# Shaping an Antibody to an Acidic β-Sheet

A β-sheet crowded with carboxylates poses a chemical problem: its charged groups are well hydrated, and a binder must repay the cost of any water it displaces. Such a surface formed the site studied here, on a lipid/polyisoprenoid-binding YceI-like domain-containing protein from Halomonadaceae. The binder was an antibody Fv.

Target sequence: MLNIAPAMADQQTPETDNINDVPAGNYTIDPLHSKITWGVDHYGFSHYEGQFVDLSGSLRLGEDPADSNLKIEIPLNRVLTGSDLSEHLQGEKFFNSSKHPTATFTSTNIELDGDDEATIIGDLSLNGQTHPVEIEAEFNRGGVYAFDKKYHIGFNGEATIKRSDFAINYLMPEGDQQGISDEVKLQIEAEFVPE

Starting design: VH: QVQLQESGPGLVKPSETLSLTCTVSGFSVTHRQKHWVRQAPGKGLEWLGVIYYSGSTHYNTPFTSRLTISVDTSKNQFSLKLSSVTAADTAVYYCARKGAYGLRHWGQGTLVTVSS VL: EIVLTQSPDFQSVTPKEKVTITCRASQSISSYLHWYQQKPDQSPKLLIKHSSQLASGIPSRFSGSGSGTDFTLTINSLEAEDAATYYCQQSFSEEYTFGQGTKLEIK

All structures were predicted, and every binding outcome was computed from their interfaces rather than measured. The prefixes H: and L: mark the binder's heavy and light chains, target residues carry no prefix, and numbering is sequential along each chain. Each candidate was compared with the parent sequence, the best design up to that point.

## The heavy-chain loops and the acidic strands

The first candidate carried H:S28I, at a CDR-H1 serine that only grazed Glu111. In this variant, the binder's predicted hold on the target was weaker. No reliable pose emerged, so the contacts offered no explanation.

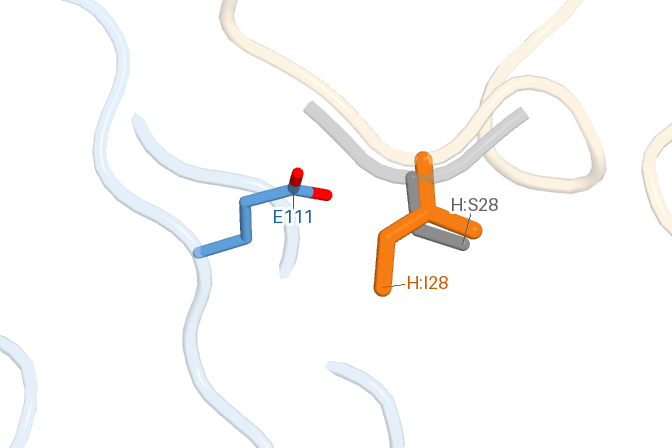
H:S28I beside Glu111, with the old side chain in gray, the new one in orange and target residues in blue. Only one of the repeated predictions is pictured each time, with dashes for its possible hydrogen bonds; the text follows the consensus of the predictions, so the two can differ.

H:G99K and H:R104H were made together in CDR-H3. The glycine had lightly touched Glu117 and Glu136, while the arginine formed salt bridges with Asp113, Asp116 and Glu117. With both changes, the modelled hold loosened greatly, and the binder could not be placed with confidence. Histidine, shorter and mostly neutral, probably could not maintain those bridges, although lysine may also have crowded the loop.

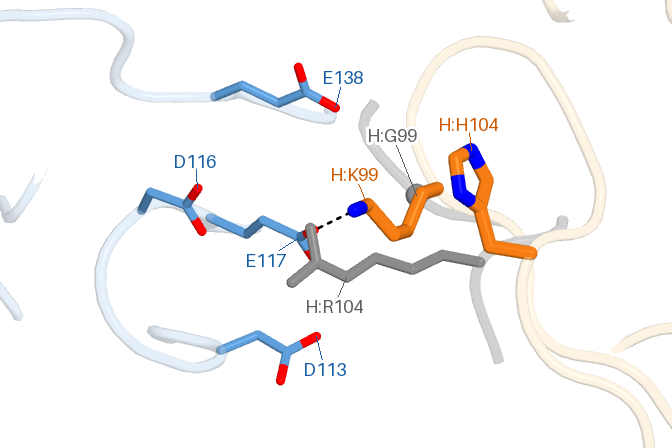
H:R104H and H:G99K with Asp113, Asp116, Glu117 and Glu138.

H:S56E replaced a CDR-H2 serine that just reached Lys162. This candidate was predicted to bind about as well as the parent sequence and was not kept. The glutamate formed a salt bridge with Lys162, but a peripheral ion pair may do little more than repay its own desolvation.

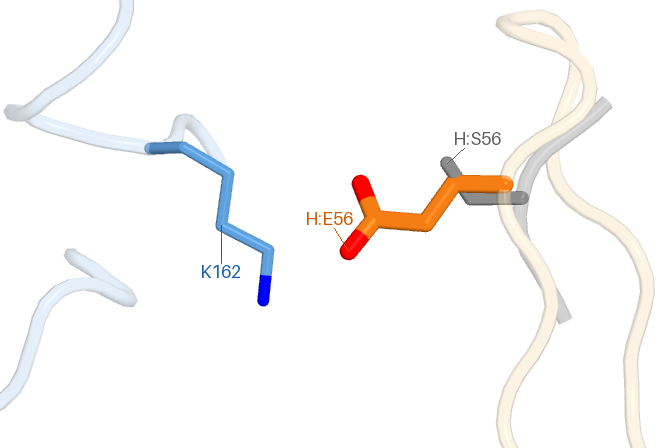
H:S56E beside Lys162.

The next candidate combined H:R32Y, H:H58N and L:F92L. H:Arg32 had a salt bridge to Glu136 and hydrogen bonds to Thr119, Glu134 and the Glu111 backbone. H:His58 had no steady contact, and L:Phe92 rested against His47. The prediction was much better binding, and all three changes entered the parent sequence.

H:Tyr32 kept the bonds to Glu111 and Glu134 and lay across Thr119 and Glu136. H:Asn58 remained out of steady contact, and L:Leu92 still met His47. A ring covering the sheet was a plausible source of the gain, but this candidate did not separate the changes.

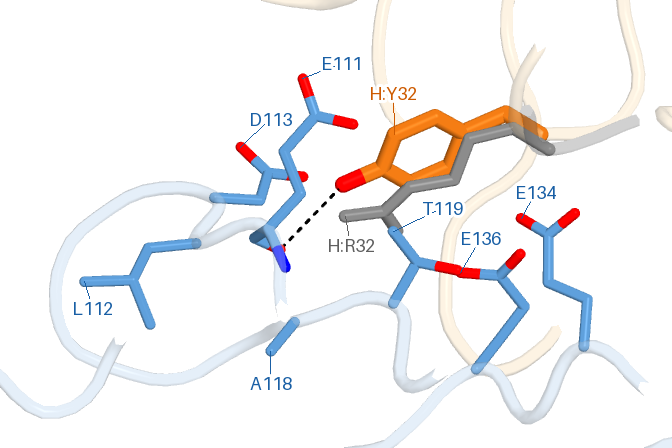
H:R32Y among Glu111, Thr119, Glu134 and Glu136.

H:F27K, H:H31K and H:K98R followed. H:Phe27 had brushed Glu111, H:His31 hydrogen-bonded to Glu111 and leaned on Ile121, and H:Lys98 paired with Glu158. With these introduced, computed affinity fell steeply. No dependable pose was available to locate the cause, but extra positive charge was evidently no guarantee of success on this acidic surface.

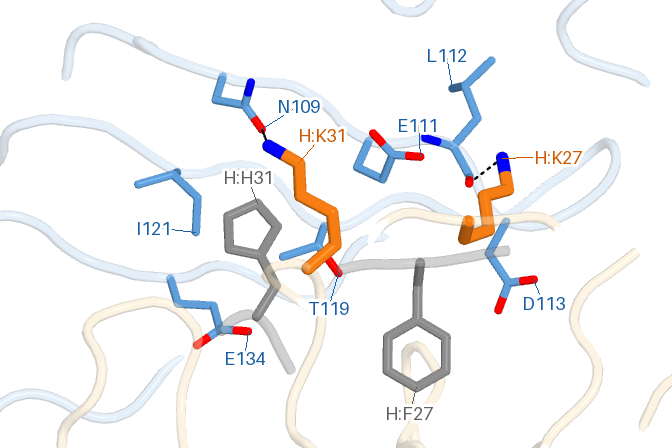
H:H31K and H:F27K near Asn109, Glu111, Thr119 and Ile121.

H:Y32R restored the original arginine over Thr119 and Glu136, while H:Y101V replaced a tyrosine that lay against Glu158 and bonded to it through its backbone. In this variant, the predicted hold was far weaker. Arginine bridged to Glu111 and Glu136, whereas valine scarcely reached Glu158, and hydrogen bonds from H:Ser28 and L:Ser30 disappeared. The new ion pairs apparently could not make up for losing both rings.

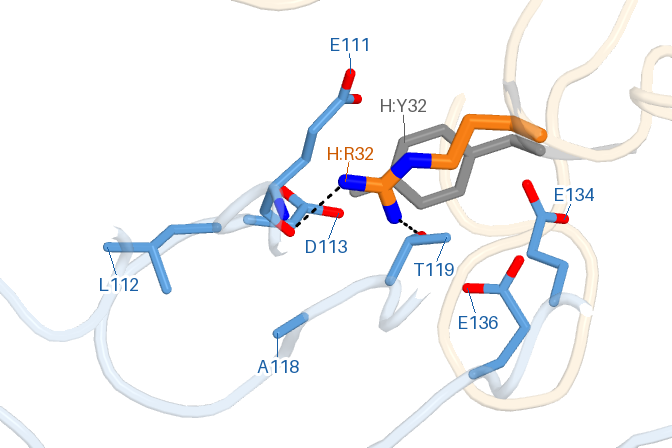
H:Y32R among Glu111, Thr119, Glu134 and Glu136.

## CDR-H3 and CDR-L3

H:G99L added a side chain where glycine had skimmed Glu117, Glu136 and Glu158. With this change, the modelled hold loosened. The binder shifted, leucine settled against Glu111 and Asp113, and CDR-H1 traded its earlier hydrogen bonds to Glu111 for other contacts. The original pose seemed to leave little room at H:99.

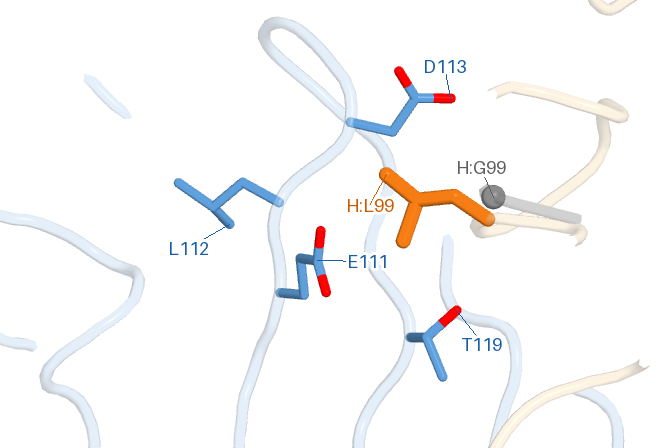
H:G99L near Glu111, Leu112, Asp113 and Thr119, with the old binder laid onto the new pose.

H:R104K exchanged one cation for another at the residue bridging Asp113, Asp116 and Glu117. The candidate was predicted to bind less well. Lysine retained Asp113 and Glu117 but lost Asp116, and some contacts elsewhere lapsed. Arginine's broad guanidinium group probably spanned this cluster better than a compact ammonium group could.

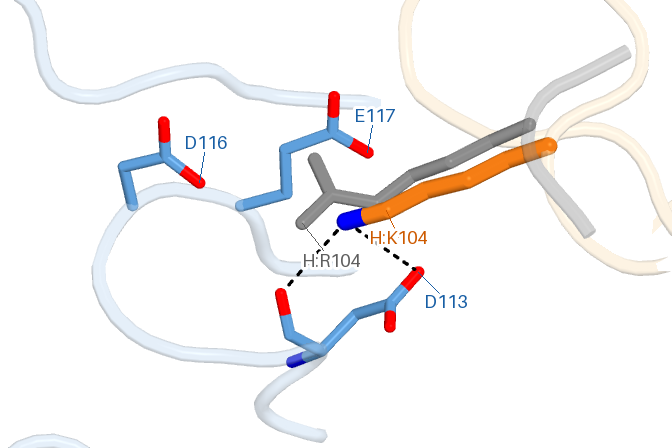
H:R104K with Asp113, Asp116 and Glu117.

L:S91D altered a serine whose backbone hydrogen-bonded to Lys185. The expected result was much worse binding. That bond survived, but the new carboxylate lay near Glu158, suggesting repulsion between like charges.

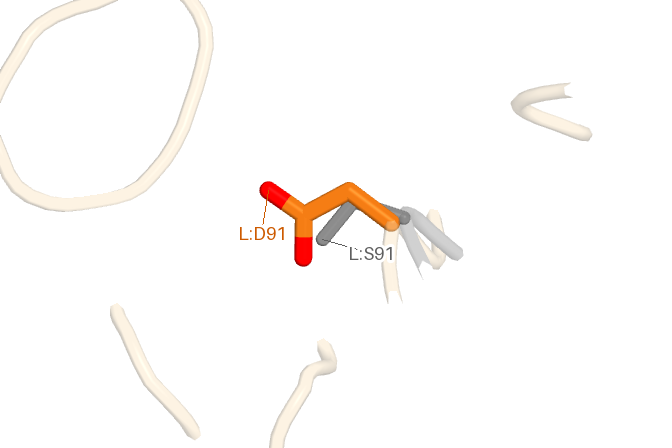
L:S91D, with no target residue close enough to be drawn.

## Aromatic positions across the sheet

H:Y53F removed the hydroxyl from a CDR-H2 tyrosine that rested on Glu134. With it introduced, predicted affinity rose, and the change joined the parent sequence. Phenylalanine contacted Ile121, Pro132 and Val133 as well as Glu134. Without a hydroxyl to keep hydrated, the ring could presumably settle further onto this largely nonpolar patch.

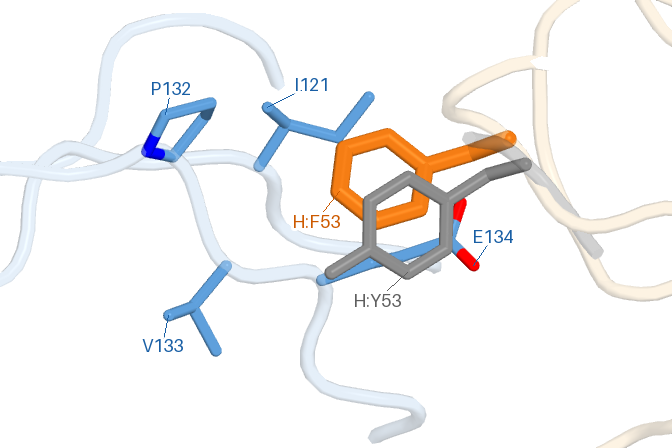
H:Y53F with Ile121, Pro132, Val133 and Glu134.

H:Q33H was paired with L:Y32D. The glutamine had marginal contact with Glu134 and Glu136, and the light-chain tyrosine lay against Lys185 and Gln187. In this variant, the computed hold was far weaker. H:His33 stayed marginal, while L:Asp32 gained a salt bridge to Lys185 but sat close to Glu158. Repulsion like that inferred for L:S91D may have contributed, as may the loss of the ring and of some CDR-H1 contacts.

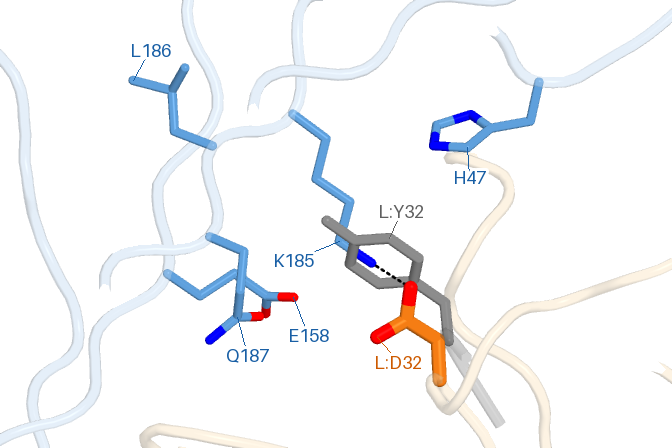
L:Y32D near His47, Glu158, Lys185 and Gln187.

Another candidate combined H:A100T, H:Y101W and H:R104K. The alanine had touched Glu136 and Ala137, with a backbone bond to Glu117; the tyrosine covered Glu158, and the arginine held its acidic cluster. With these changes, the modelled hold was essentially unchanged, and the parent sequence stood.

Threonine extended to Glu138 and Gly157, tryptophan added Asn156 and Gln187, and lysine again missed Asp116. Since H:R104K alone had been unfavorable, the larger neighbors may have offset its cost.

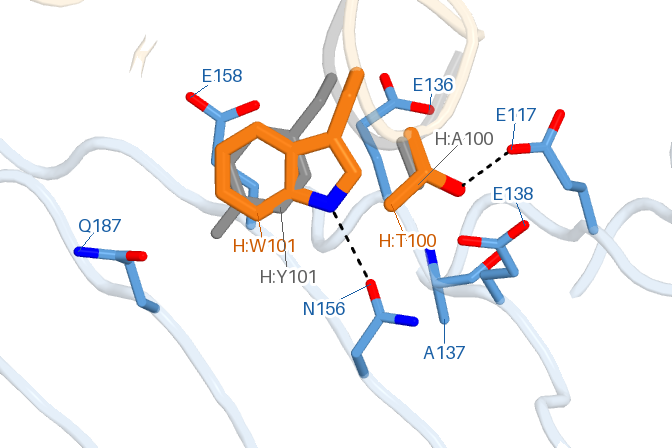
H:A100T and H:Y101W with Glu117, Ala137, Glu138, Asn156, Glu158 and Gln187.

H:H31K and L:L92S came next. In this parent sequence, H:His31 hydrogen-bonded to Asn109 and Glu111 and touched Thr119 and Ile121, while L:Leu92 sat against His47. The candidate was predicted to bind far worse, and its pose was uncertain. Lysine at H:31 had again accompanied a large loss, though neither case isolated it.

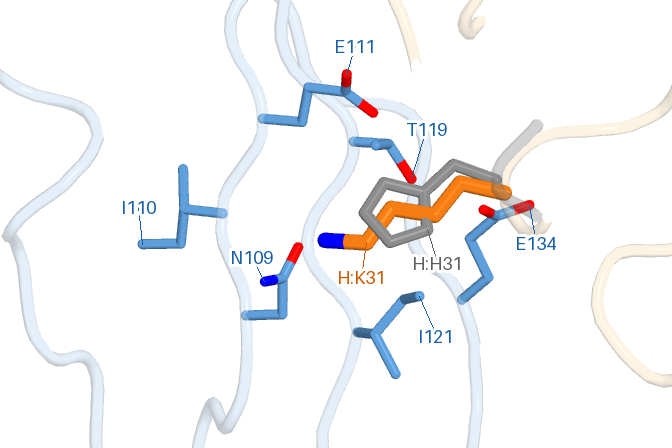
H:H31K near Asn109, Glu111, Thr119 and Ile121, with the variant laid onto the earlier design's pose.

H:Y32K replaced the tyrosine that covered Thr119 and Glu136 and bonded to the Glu111 backbone. The prediction was much worse binding. Lysine kept contact with Thr119 and bridged to Glu136, but the Glu111 bond vanished, and H:His31 and H:Phe53 also lost contacts. Together with the arginine variants, this single change suggested that tyrosine's shape and hydrogen bonding mattered more here than complementary charge.

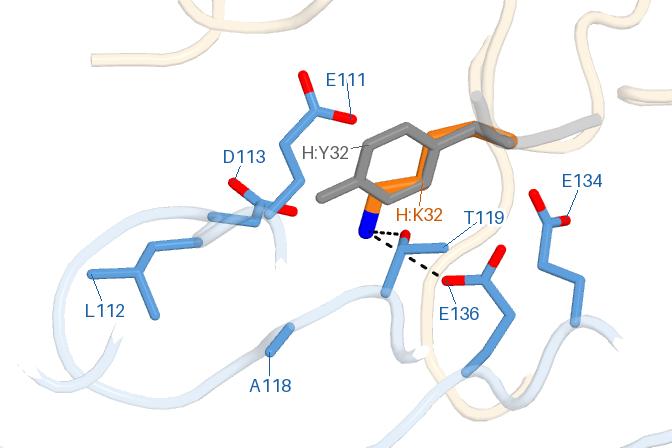
H:Y32K among Glu111, Thr119, Glu134 and Glu136.

H:F53V and H:G99N changed the ring on the Ile121 patch and the glycine near Glu117, Glu136 and Glu158. With both introduced, computed affinity fell sharply, and no trustworthy pose was found. Valine may have been too short for the patch, and asparagine may have crowded the loop, but their effects could not be separated.

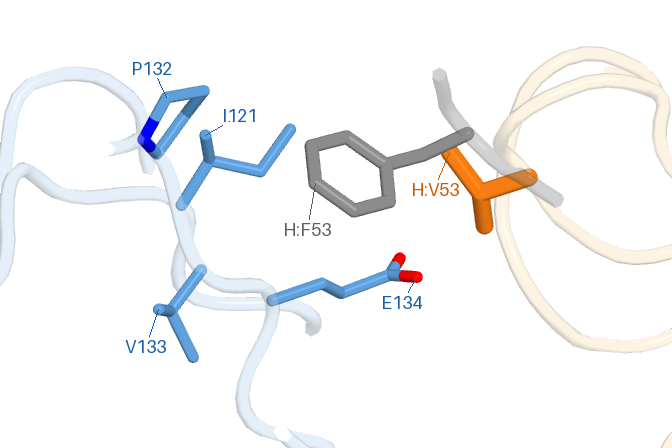
H:F53V with Ile121, Pro132, Val133 and Glu134.

H:H31T was combined with H:A100F. The histidine had contacted Asn109, Glu111, Thr119 and Ile121, and the alanine lay against Glu136 and Ala137. In this variant, the predicted hold was stronger, and both changes were carried forward.

H:Thr31 kept a hydrogen bond to Glu111 and contact with Ile121. H:Phe100 preserved the backbone bond to Glu117 and spread over two strands, from Glu136 to Glu138 and from Asn156 to Glu158. That wider coverage offered a likely explanation, although the threonine may have shared the credit.

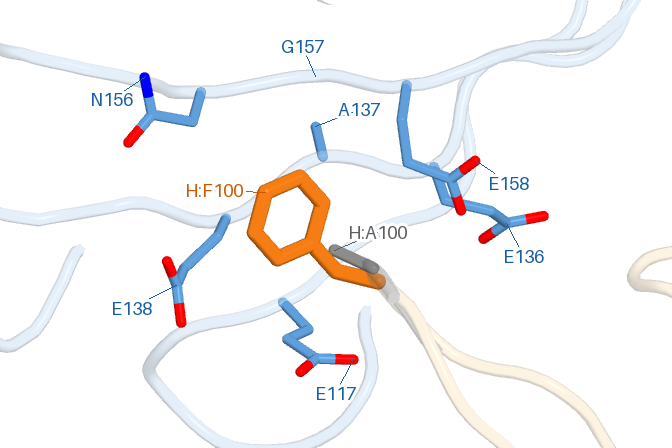
H:A100F with Glu117, Glu136 to Glu138, and Asn156 to Glu158.

H:Y101R and L:E94N replaced the tyrosine on Glu158 and a glutamate that touched Thr160 and the like-charged Glu183. With this pair, the modelled hold stayed about the same, and neither change was kept. Arginine hydrogen-bonded to Gln187 instead of pairing with Glu158, and asparagine bonded to Glu183. Relief of repulsion may have balanced the lost tyrosine contacts.

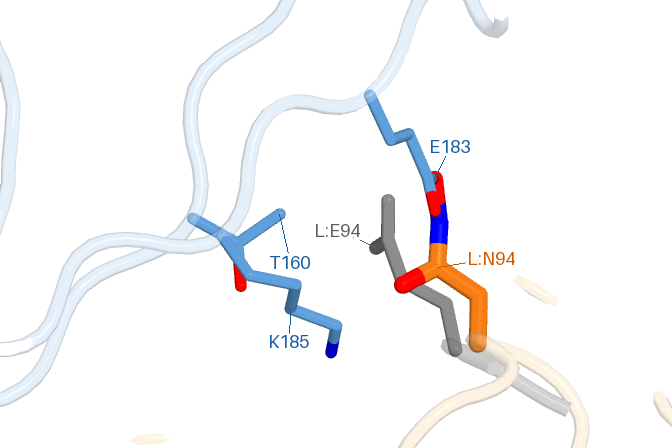
L:E94N with Thr160, Glu183 and Lys185.

## The interface as a whole

The best design carried H:H31T, H:R32Y, H:Y53F, H:H58N, H:A100F and L:F92L. Its interface was modelled with confidence, and it was predicted to bind far better than the starting design.

Final design: VH: QVQLQESGPGLVKPSETLSLTCTVSGFSVTTYQKHWVRQAPGKGLEWLGVIYFSGSTNYNTPFTSRLTISVDTSKNQFSLKLSSVTAADTAVYYCARKGFYGLRHWGQGTLVTVSS VL: EIVLTQSPDFQSVTPKEKVTITCRASQSISSYLHWYQQKPDQSPKLLIKHSSQLASGIPSRFSGSGSGTDFTLTINSLEAEDAATYYCQQSLSEEYTFGQGTKLEIK

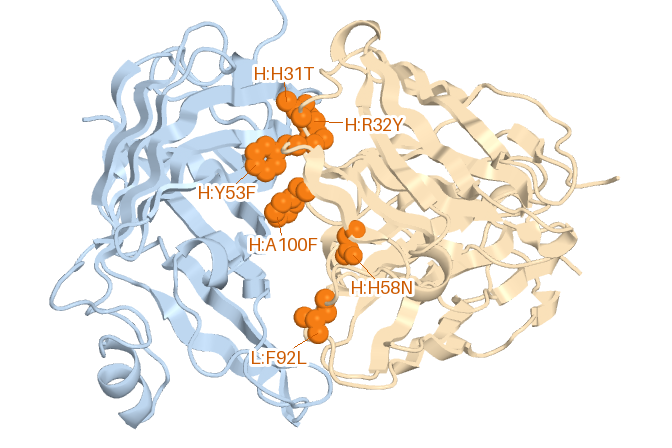
The final complex, with the target in pale blue, the binder in pale orange and side chains that differ from the start as orange spheres.

The predictions favored neutral aromatic side chains over the sheet: tyrosine at H:32 across Thr119 and Glu136, and phenylalanine at H:53 on the patch around Ile121. Phenylalanine at H:100 and a small hydrogen-bonding threonine at H:31 were favored as a pair. Positive charge suited the acidic cluster at H:104, where arginine was preferred to lysine. H:Arg97, H:Lys98 and L:Lys49 supplied further salt bridges, and L:Tyr32 covered Lys185 and Gln187, although none was tested alone. H:101 accepted tryptophan or arginine alongside other changes.

The predictions argued against replacing the glycine at H:99, placing light-chain carboxylates near Glu158, and adding cations to CDR-H1 merely because the target was acidic. Overall, they favored a binder that kept its salt bridges to Asp113, Asp116 and Glu117 and covered the neighboring strands with closely fitting rings.